# Mutations in an antibody Fv designed against UPF0301 protein COA91_07140

The target was UPF0301 protein COA91_07140 from Alphaproteobacteria.

Target sequence: MASYKQSNKPSGIENWDDQHVSQDGSNLAGQLIIAGPSIGDRRFRGTVIYMCVHDAEQAMGIIINRPKPDLKLSTMLPHLNVNGPVTHEDTMVLYGGPVEPERGFVLHSRDYLDPDNSLPLSDTLALTTSKSVLKALTSPDAPQKAVLALGYAGWESGQLEHELQHNSWLVAPANDDIIFTGEPRHKWKQALSSLGITPEFLSASAGHA

Starting Fv, with heavy and light chains each numbered sequentially: VH: QVQLQESGPGLVKPSETLSLTCTVSGFKIWLFSMHWVRQAPGKGLEWLGVISFFEENKYNTPFTSRLTISVDTSKNQFSLKLSSVTAADTAVYYCARKLGPTRYHWGQGTLVTVSS VL: EIVLTQSPDFQSVTPKEKVTITCRASQSVDDELHWYQQKPDQSPKLLIKHVTETHSGIPSRFSGSGSGTDFTLTINSLEAEDAATYYCQQYLGYRWTFGQGTKLEIK

Every structure and binding outcome described here was predicted by computation, and none was measured.

## Heavy-chain CDR-H1 and CDR-H3

The first mutant combined heavy Ser33 to Trp, heavy Arg97 to Tyr and heavy Arg103 to Asn. With the starting sequence as the working design, these mutations sharply lowered predicted affinity. The original residues had hydrogen-bonded to target Glu100, Gln58 and Glu156, respectively, the last through the heavy-chain backbone. The mutant could not be placed reliably on the target, and the loss could not be assigned to any one mutation.

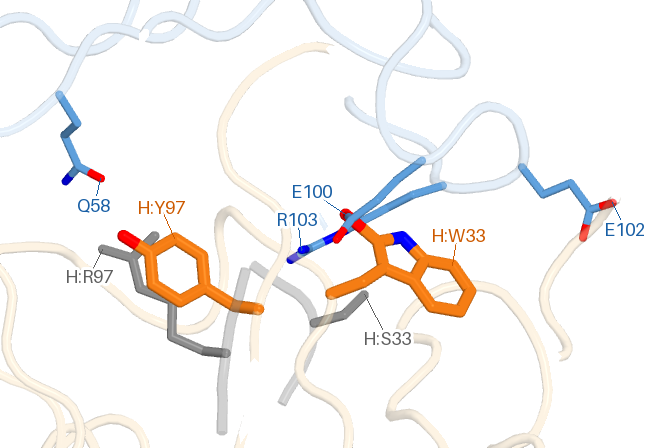
Heavy Ser33 to Trp and Arg97 to Tyr, with old side chains in gray, new ones in orange, and target Gln58, Glu100, Glu102 and Arg103 in blue. The close-ups each come from a single predicted structure, whose polar contacts are dashed; the description keeps to bonds found in a majority of the models.

For heavy Ser33 to Ala alone, the prediction was weaker binding. Alanine lacks the hydroxyl with which this CDR-H1 serine had bonded to target Glu100. No dependable model of the complex emerged, but a loss from so small a change suggested that the hydrogen bond mattered.

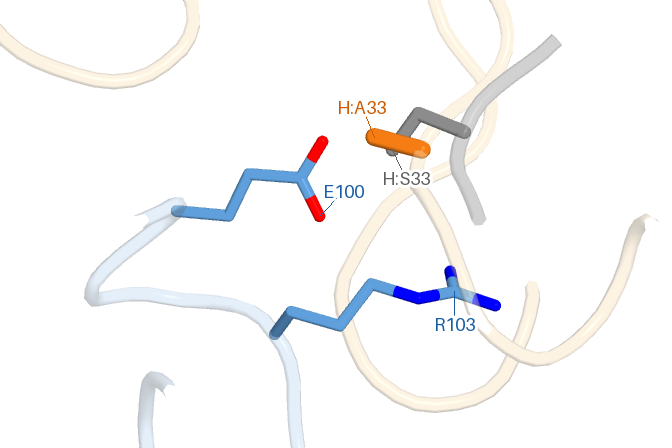
Heavy Ser33 to Ala, shown with target Glu100 and Arg103.

The predicted affinity of heavy Pro101 to Tyr showed no clear departure from the working design. The CDR-H3 proline had rested against target Gly154, Trp155 and Glu156. Tyrosine instead hydrogen-bonded to target Arg43 and lay against Arg43, Pro98 and Val99. One set of contacts apparently compensated for the other, and proline was retained.

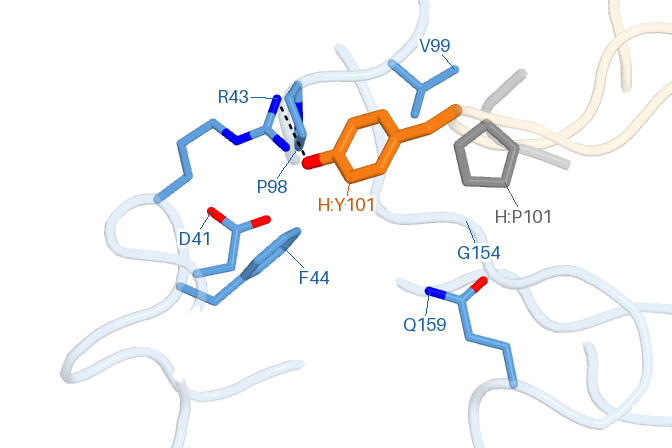
Heavy Pro101 to Tyr among target residues including Arg43, Pro98, Val99 and Gly154.

## CDR-H2 and the surrounding loops

Evaluation of heavy Phe32 to Val, heavy Phe54 to Leu and heavy Arg103 to Gln together suggested much poorer binding in the model. Heavy Phe32 had contacted target Gln58 and Tyr152, and heavy Arg103 had bonded to target Glu156. Heavy Phe54, in CDR-H2, had occupied a pocket formed by target Gly104, Phe105, Val106, Thr129, Ser130, Leu134 and Leu148. Removing two aromatic rings plausibly cost packing, but the new contacts and each mutation's share remained uncertain.

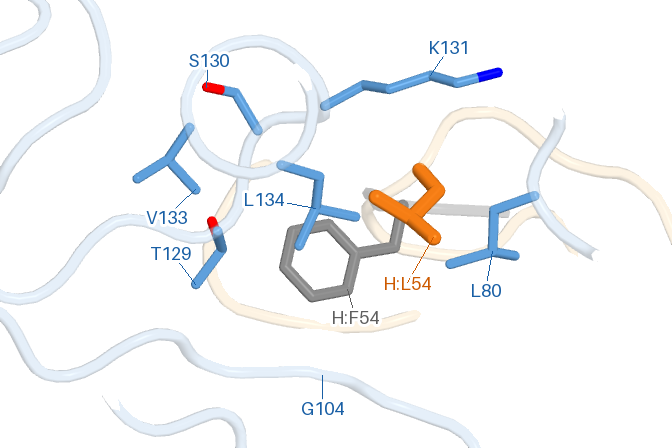
Heavy Phe54 to Leu in the triple mutant, with target Leu80, Gly104, Thr129 and Leu134.

Heavy Phe54 to Ser was examined alone, and the result was a large predicted loss relative to the working design. The mutant had no well-defined bound position. A small polar side chain probably could not replace the ring against the nonpolar surfaces of target Val106, Leu134 and Leu148.

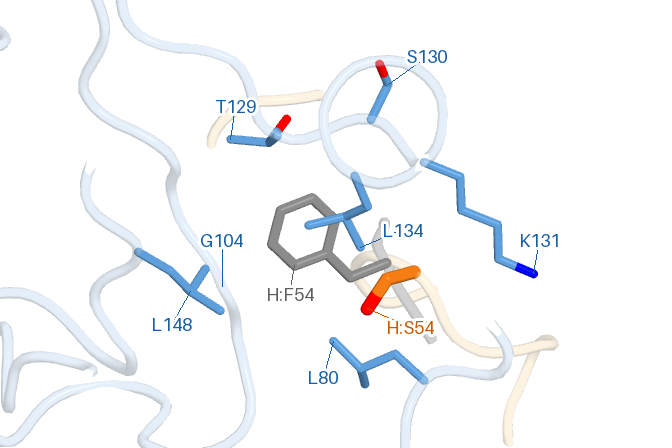
Heavy Phe54 to Ser, with target Gly104, Thr129, Ser130, Leu134 and Leu148.

Compared with the working design, heavy Lys98 to Val left predicted affinity near baseline and was not adopted. In CDR-H3, lysine had touched target Val99 and Glu100, whereas valine touched only Glu100. Heavy Pro101 picked up target Val99 but lost Trp155 and Glu156, and heavy Phe32 lost target Gln58. The lysine's charge therefore seemed to add little, despite the adjacent glutamate.

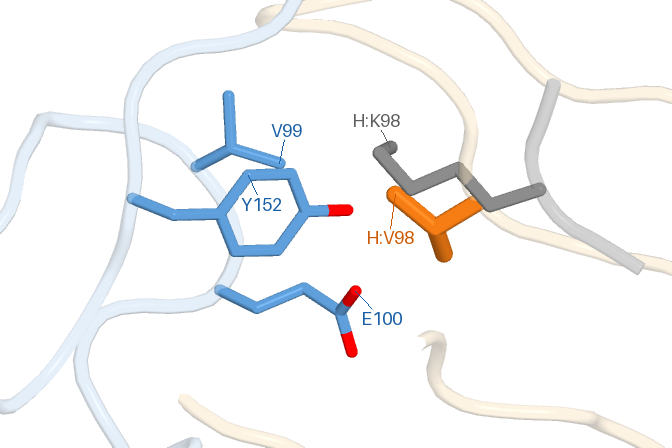
Heavy Lys98 to Val beside target Val99, Glu100 and Tyr152.

For heavy Phe54 to Leu alone, the computed verdict was worse binding, though less severely so than with serine. The bound geometry was unreliable, but leucine's hydrophobic bulk may have partly replaced the ring in the pocket. The larger decline of the earlier triple mutant suggested that one or both of its other mutations had added to the damage.

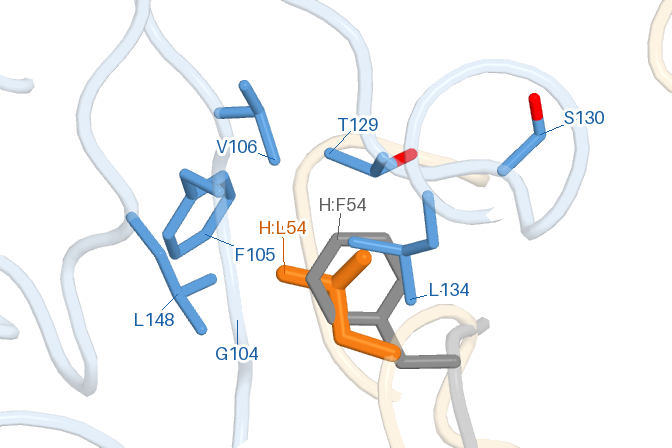
Heavy Phe54 to Leu, with target Gly104, Phe105, Val106, Leu134 and Leu148.

With heavy Ser33 to Arg, heavy Thr102 to Asp and light Tyr94 to Trp, predicted affinity declined steeply from the working design. Heavy Ser33 and Thr102 had hydrogen-bonded to target Glu100 and Glu156, respectively, and light Tyr94 had lain against target Glu102. No trustworthy structure showed what replaced these contacts. Crowding by arginine and repulsion between aspartate and target Glu156 were both plausible, but the effects were not separated.

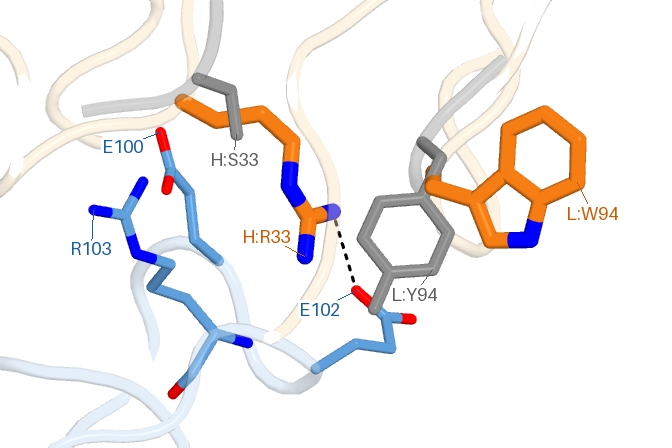
Heavy Ser33 to Arg and light Tyr94 to Trp near target Glu100, Glu102 and Arg103.

Modelling heavy Leu31 to Asp, heavy Ser33 to Asn and heavy Lys98 to Arg pointed to far poorer binding. Heavy Leu31, in CDR-H1, had touched target Leu119 and bonded through its backbone to target Arg103, while the other two residues had met target Glu100. Aspartate would be a poor partner for a leucine, and asparagine might not reproduce the serine's bond. Without a reliable complex, neither explanation could be confirmed.

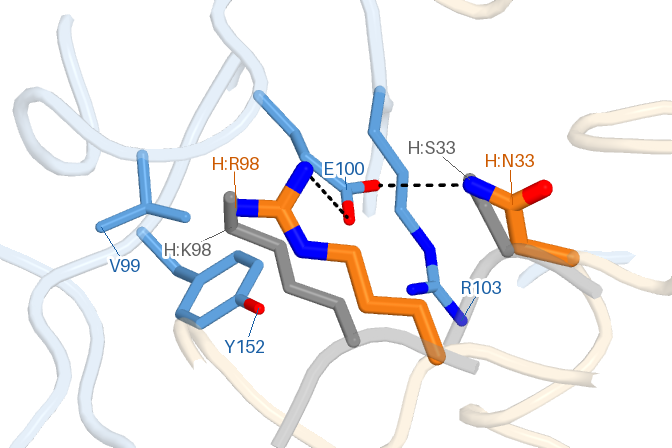
Heavy Lys98 to Arg and Ser33 to Asn, with target Val99, Glu100, Arg103 and Tyr152.

When heavy Phe54 to Thr was examined, the result was a large loss of predicted binding. Its contacts could not be established, but threonine is short and polar, like serine. The substitutions at this position were consistent with a pocket that favored a large hydrophobic group, with phenylalanine ahead of leucine and both hydroxyl residues well behind.

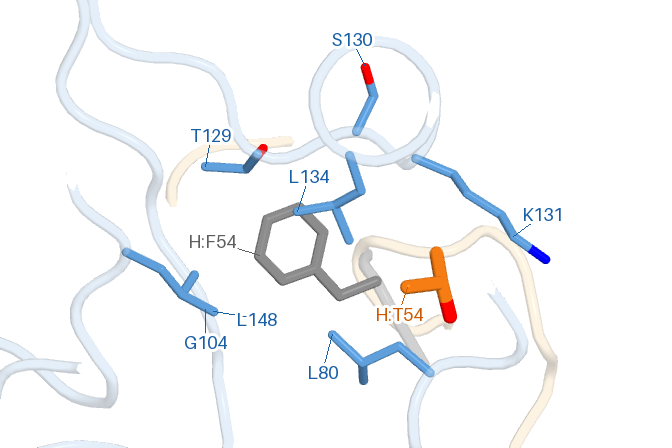
Heavy Phe54 to Thr, with target Leu80, Gly104, Thr129, Leu134 and Leu148.

## Light-chain CDR-L3

Relative to the working design, still the starting sequence, light Tyr94 to Arg greatly lowered predicted affinity. Tyrosine had packed against target Glu102. Arginine could in principle pair with that glutamate, but no convincing bound arrangement was found. The ring's shape may have mattered more here than charge complementarity.

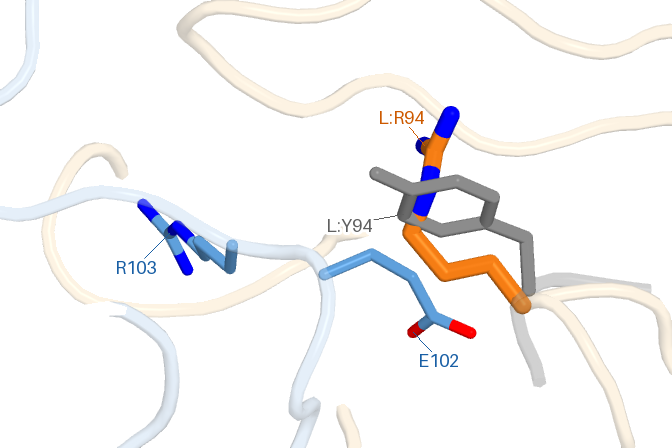
Light Tyr94 to Arg beside target Glu102 and Arg103.

## Heavy-chain loops near target Gln58 and Glu100

For heavy Phe27 to Leu, the prediction was better binding, and this mutant became the working design. The CDR-H1 phenylalanine had only grazed target Gln58, and leucine made similarly slight contact with target Asp55. Elsewhere, heavy Leu99 gained contact with target Gln58. The hydrogen bonds from heavy Trp30 to target Thr129 and from heavy Arg97 to target Gln58 disappeared, as did the contact of heavy Lys98 with target Val99. These changes did not readily explain the gain, which may have reflected how the loops settled.

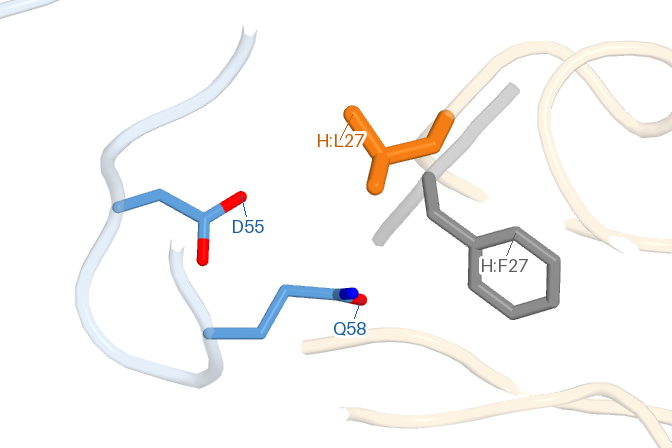
Heavy Phe27 to Leu, with target Asp55 and Gln58.

The predicted affinity of heavy Ser33 to Gln fell far below that of the new working design. Glutamine can donate hydrogen bonds, but no reliable model showed it replacing the serine's bond to target Glu100. Every mutant with a larger residue here had fared very poorly, and this single mutation suggested that space was limited.

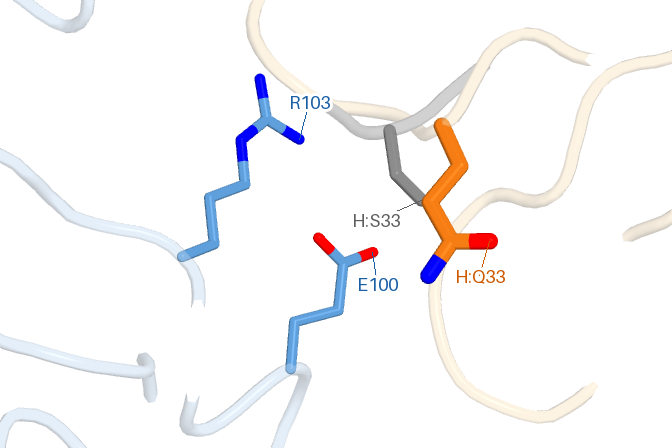
Heavy Ser33 to Gln beside target Glu100 and Arg103.

Calculations on heavy Gly100 to Val indicated much poorer predicted binding. This CDR-H3 glycine had lightly brushed target Gln58, Val99, Tyr152, Trp155 and Glu156. Valine pressed against target Gly154, Trp155 and Glu156, while heavy Pro101 lost target Gly154. Heavy Phe32 also lost target Gln58, and framework residue heavy Thr73 lost a hydrogen bond to target Asn117. The branched side chain may have displaced its neighbor and shifted the wider interface.

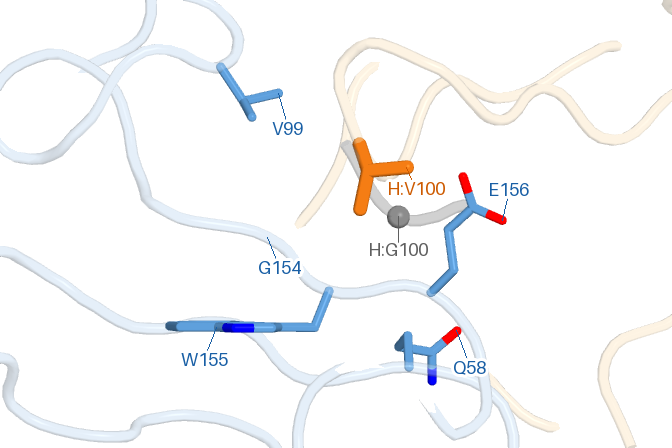
Heavy Gly100 to Val, with target Gln58, Val99, Gly154, Trp155 and Glu156.

## CDR-H2 beside target Gly104

Examination of heavy Phe53 to Ser gave a large predicted gain in binding, and the mutation joined heavy Leu27 in the working design. Phenylalanine had leaned on target Arg103 and Thr129. Serine instead sat against target Gly104, in a strand, and hydrogen-bonded to its backbone.

Further hydrogen bonds linked the heavy Ile51 backbone to target Arg103, the backbones of heavy Phe54 and target Thr129, and heavy Glu55 to the backbone of target Lys131. Heavy Trp30 lost contact with target Ser118 and Leu119. The bulky ring had probably held CDR-H2 away from the target, whereas serine let the loop approach closely enough to bond.

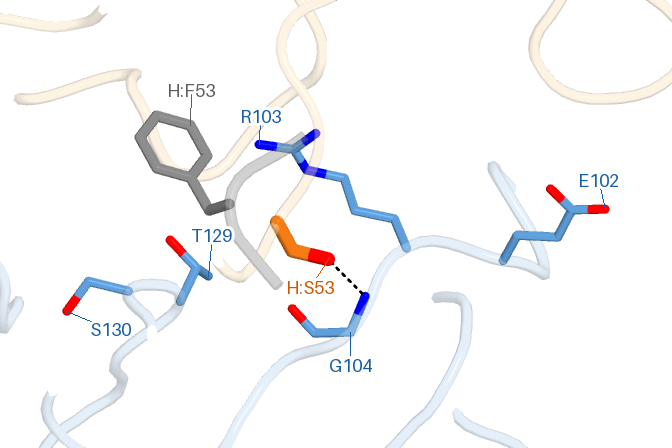
Heavy Phe53 to Ser, with target Glu102, Arg103, Gly104, Thr129 and Ser130.

## Heavy-chain loops near target Leu119 and Tyr152

Against this working design, heavy Lys28 to Tyr kept predicted affinity at about baseline, so the single mutant was set aside. The CDR-H1 lysine had made no persistent contact. Tyrosine reached target Val53 and Leu119 and hydrogen-bonded to target Asp55. Heavy Trp30 regained target Ser118 and Leu119, while heavy Phe54 lost target Leu80. The added contacts thus brought no clear net benefit.

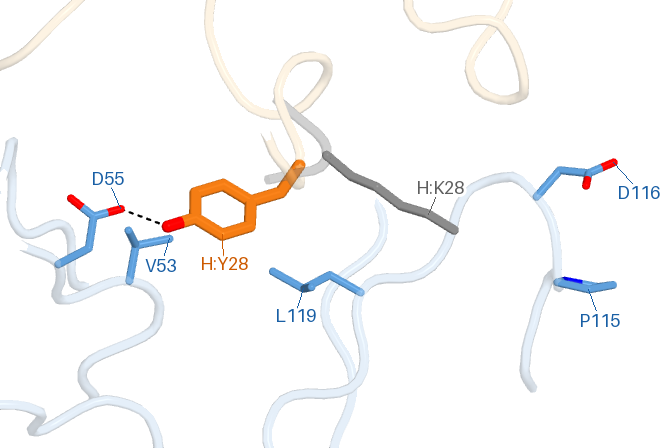
Heavy Lys28 to Tyr, with target Val53, Asp55, Pro115, Asp116 and Leu119.

For heavy Lys28 to Tyr combined with heavy Phe32 to Tyr and heavy Gly100 to Pro, the computed verdict was better binding, and all three were kept. Heavy Tyr28 now lay against target Leu119 and Pro120. Heavy Tyr32 preserved the phenylalanine's packing with target Met60 and Tyr152 and hydrogen-bonded to target Gln58, although a backbone bond to target Arg103 was lost. Heavy Pro100 rested on target Tyr152, which glycine had only skimmed.

Heavy Trp30 again recovered target Ser118 and Leu119, and heavy Leu31 exchanged target Leu119 for Phe105. Heavy Leu99 lost target Gln58, and heavy Thr102 lost a hydrogen bond to target Glu156. Because heavy Tyr28 alone had been neutral, the gain probably required at least one of the other mutations, perhaps through the new hydroxyl or a stiffer CDR-H3, but neither was isolated.

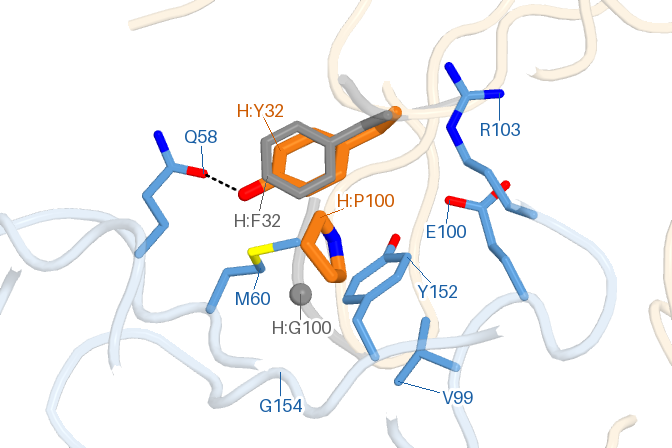
Heavy Phe32 to Tyr and Gly100 to Pro, with target Gln58, Met60, Arg103 and Tyr152.

## The interface as a whole

The best design carried five heavy-chain mutations: Phe27 to Leu, Lys28 to Tyr, Phe32 to Tyr, Phe53 to Ser and Gly100 to Pro. It was predicted to bind far better than the starting Fv, and its interface was modelled with confidence.

Final sequence: VH: QVQLQESGPGLVKPSETLSLTCTVSGLYIWLYSMHWVRQAPGKGLEWLGVISSFEENKYNTPFTSRLTISVDTSKNQFSLKLSSVTAADTAVYYCARKLPPTRYHWGQGTLVTVSS VL: EIVLTQSPDFQSVTPKEKVTITCRASQSVDDELHWYQQKPDQSPKLLIKHVTETHSGIPSRFSGSGSGTDFTLTINSLEAEDAATYYCQQYLGYRWTFGQGTKLEIK

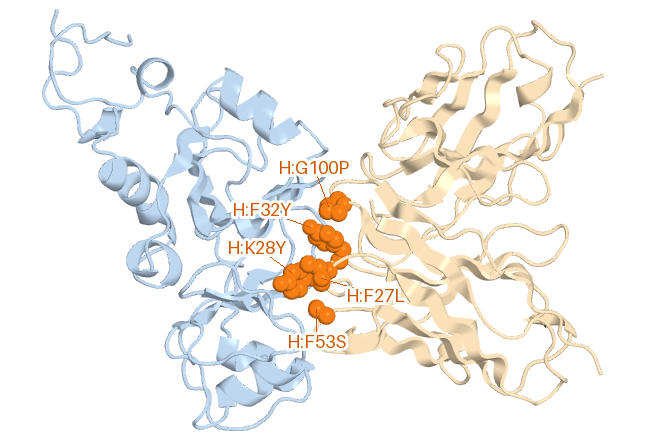
The whole final complex, with the target in pale blue, the Fv in pale orange and side chains that differ from the start as orange spheres.

The predictions favored an interface carried mainly by the heavy chain. The clearest preferences were phenylalanine at heavy position 54, in the pocket lined by target Val106, Leu134 and Leu148, and serine at heavy positions 33 and 53, bonding to target Glu100 and the Gly104 backbone. Leucine was preferred to phenylalanine at heavy position 27, and heavy Tyr28, Tyr32 and Pro100 were favored as a group.

Light Tyr94 was preferred to arginine against target Glu102. Heavy Trp30 covered the target loop from Asn117 to Leu119, and salt bridges joined heavy Arg103 and light Lys49 to target Glu156, and heavy Glu56 to target Lys131, although none of these four was tested individually. Heavy positions 98 and 101 tolerated valine and tyrosine, respectively, without benefit.

The predictions disfavored smaller or polar residues at heavy position 54, loss of the hydroxyl or added bulk at heavy position 33, and valine at heavy position 100. Overall, they favored an aromatic ring where the target offered a hydrophobic pocket, and small hydroxyl side chains where the loops came close to its polar groups.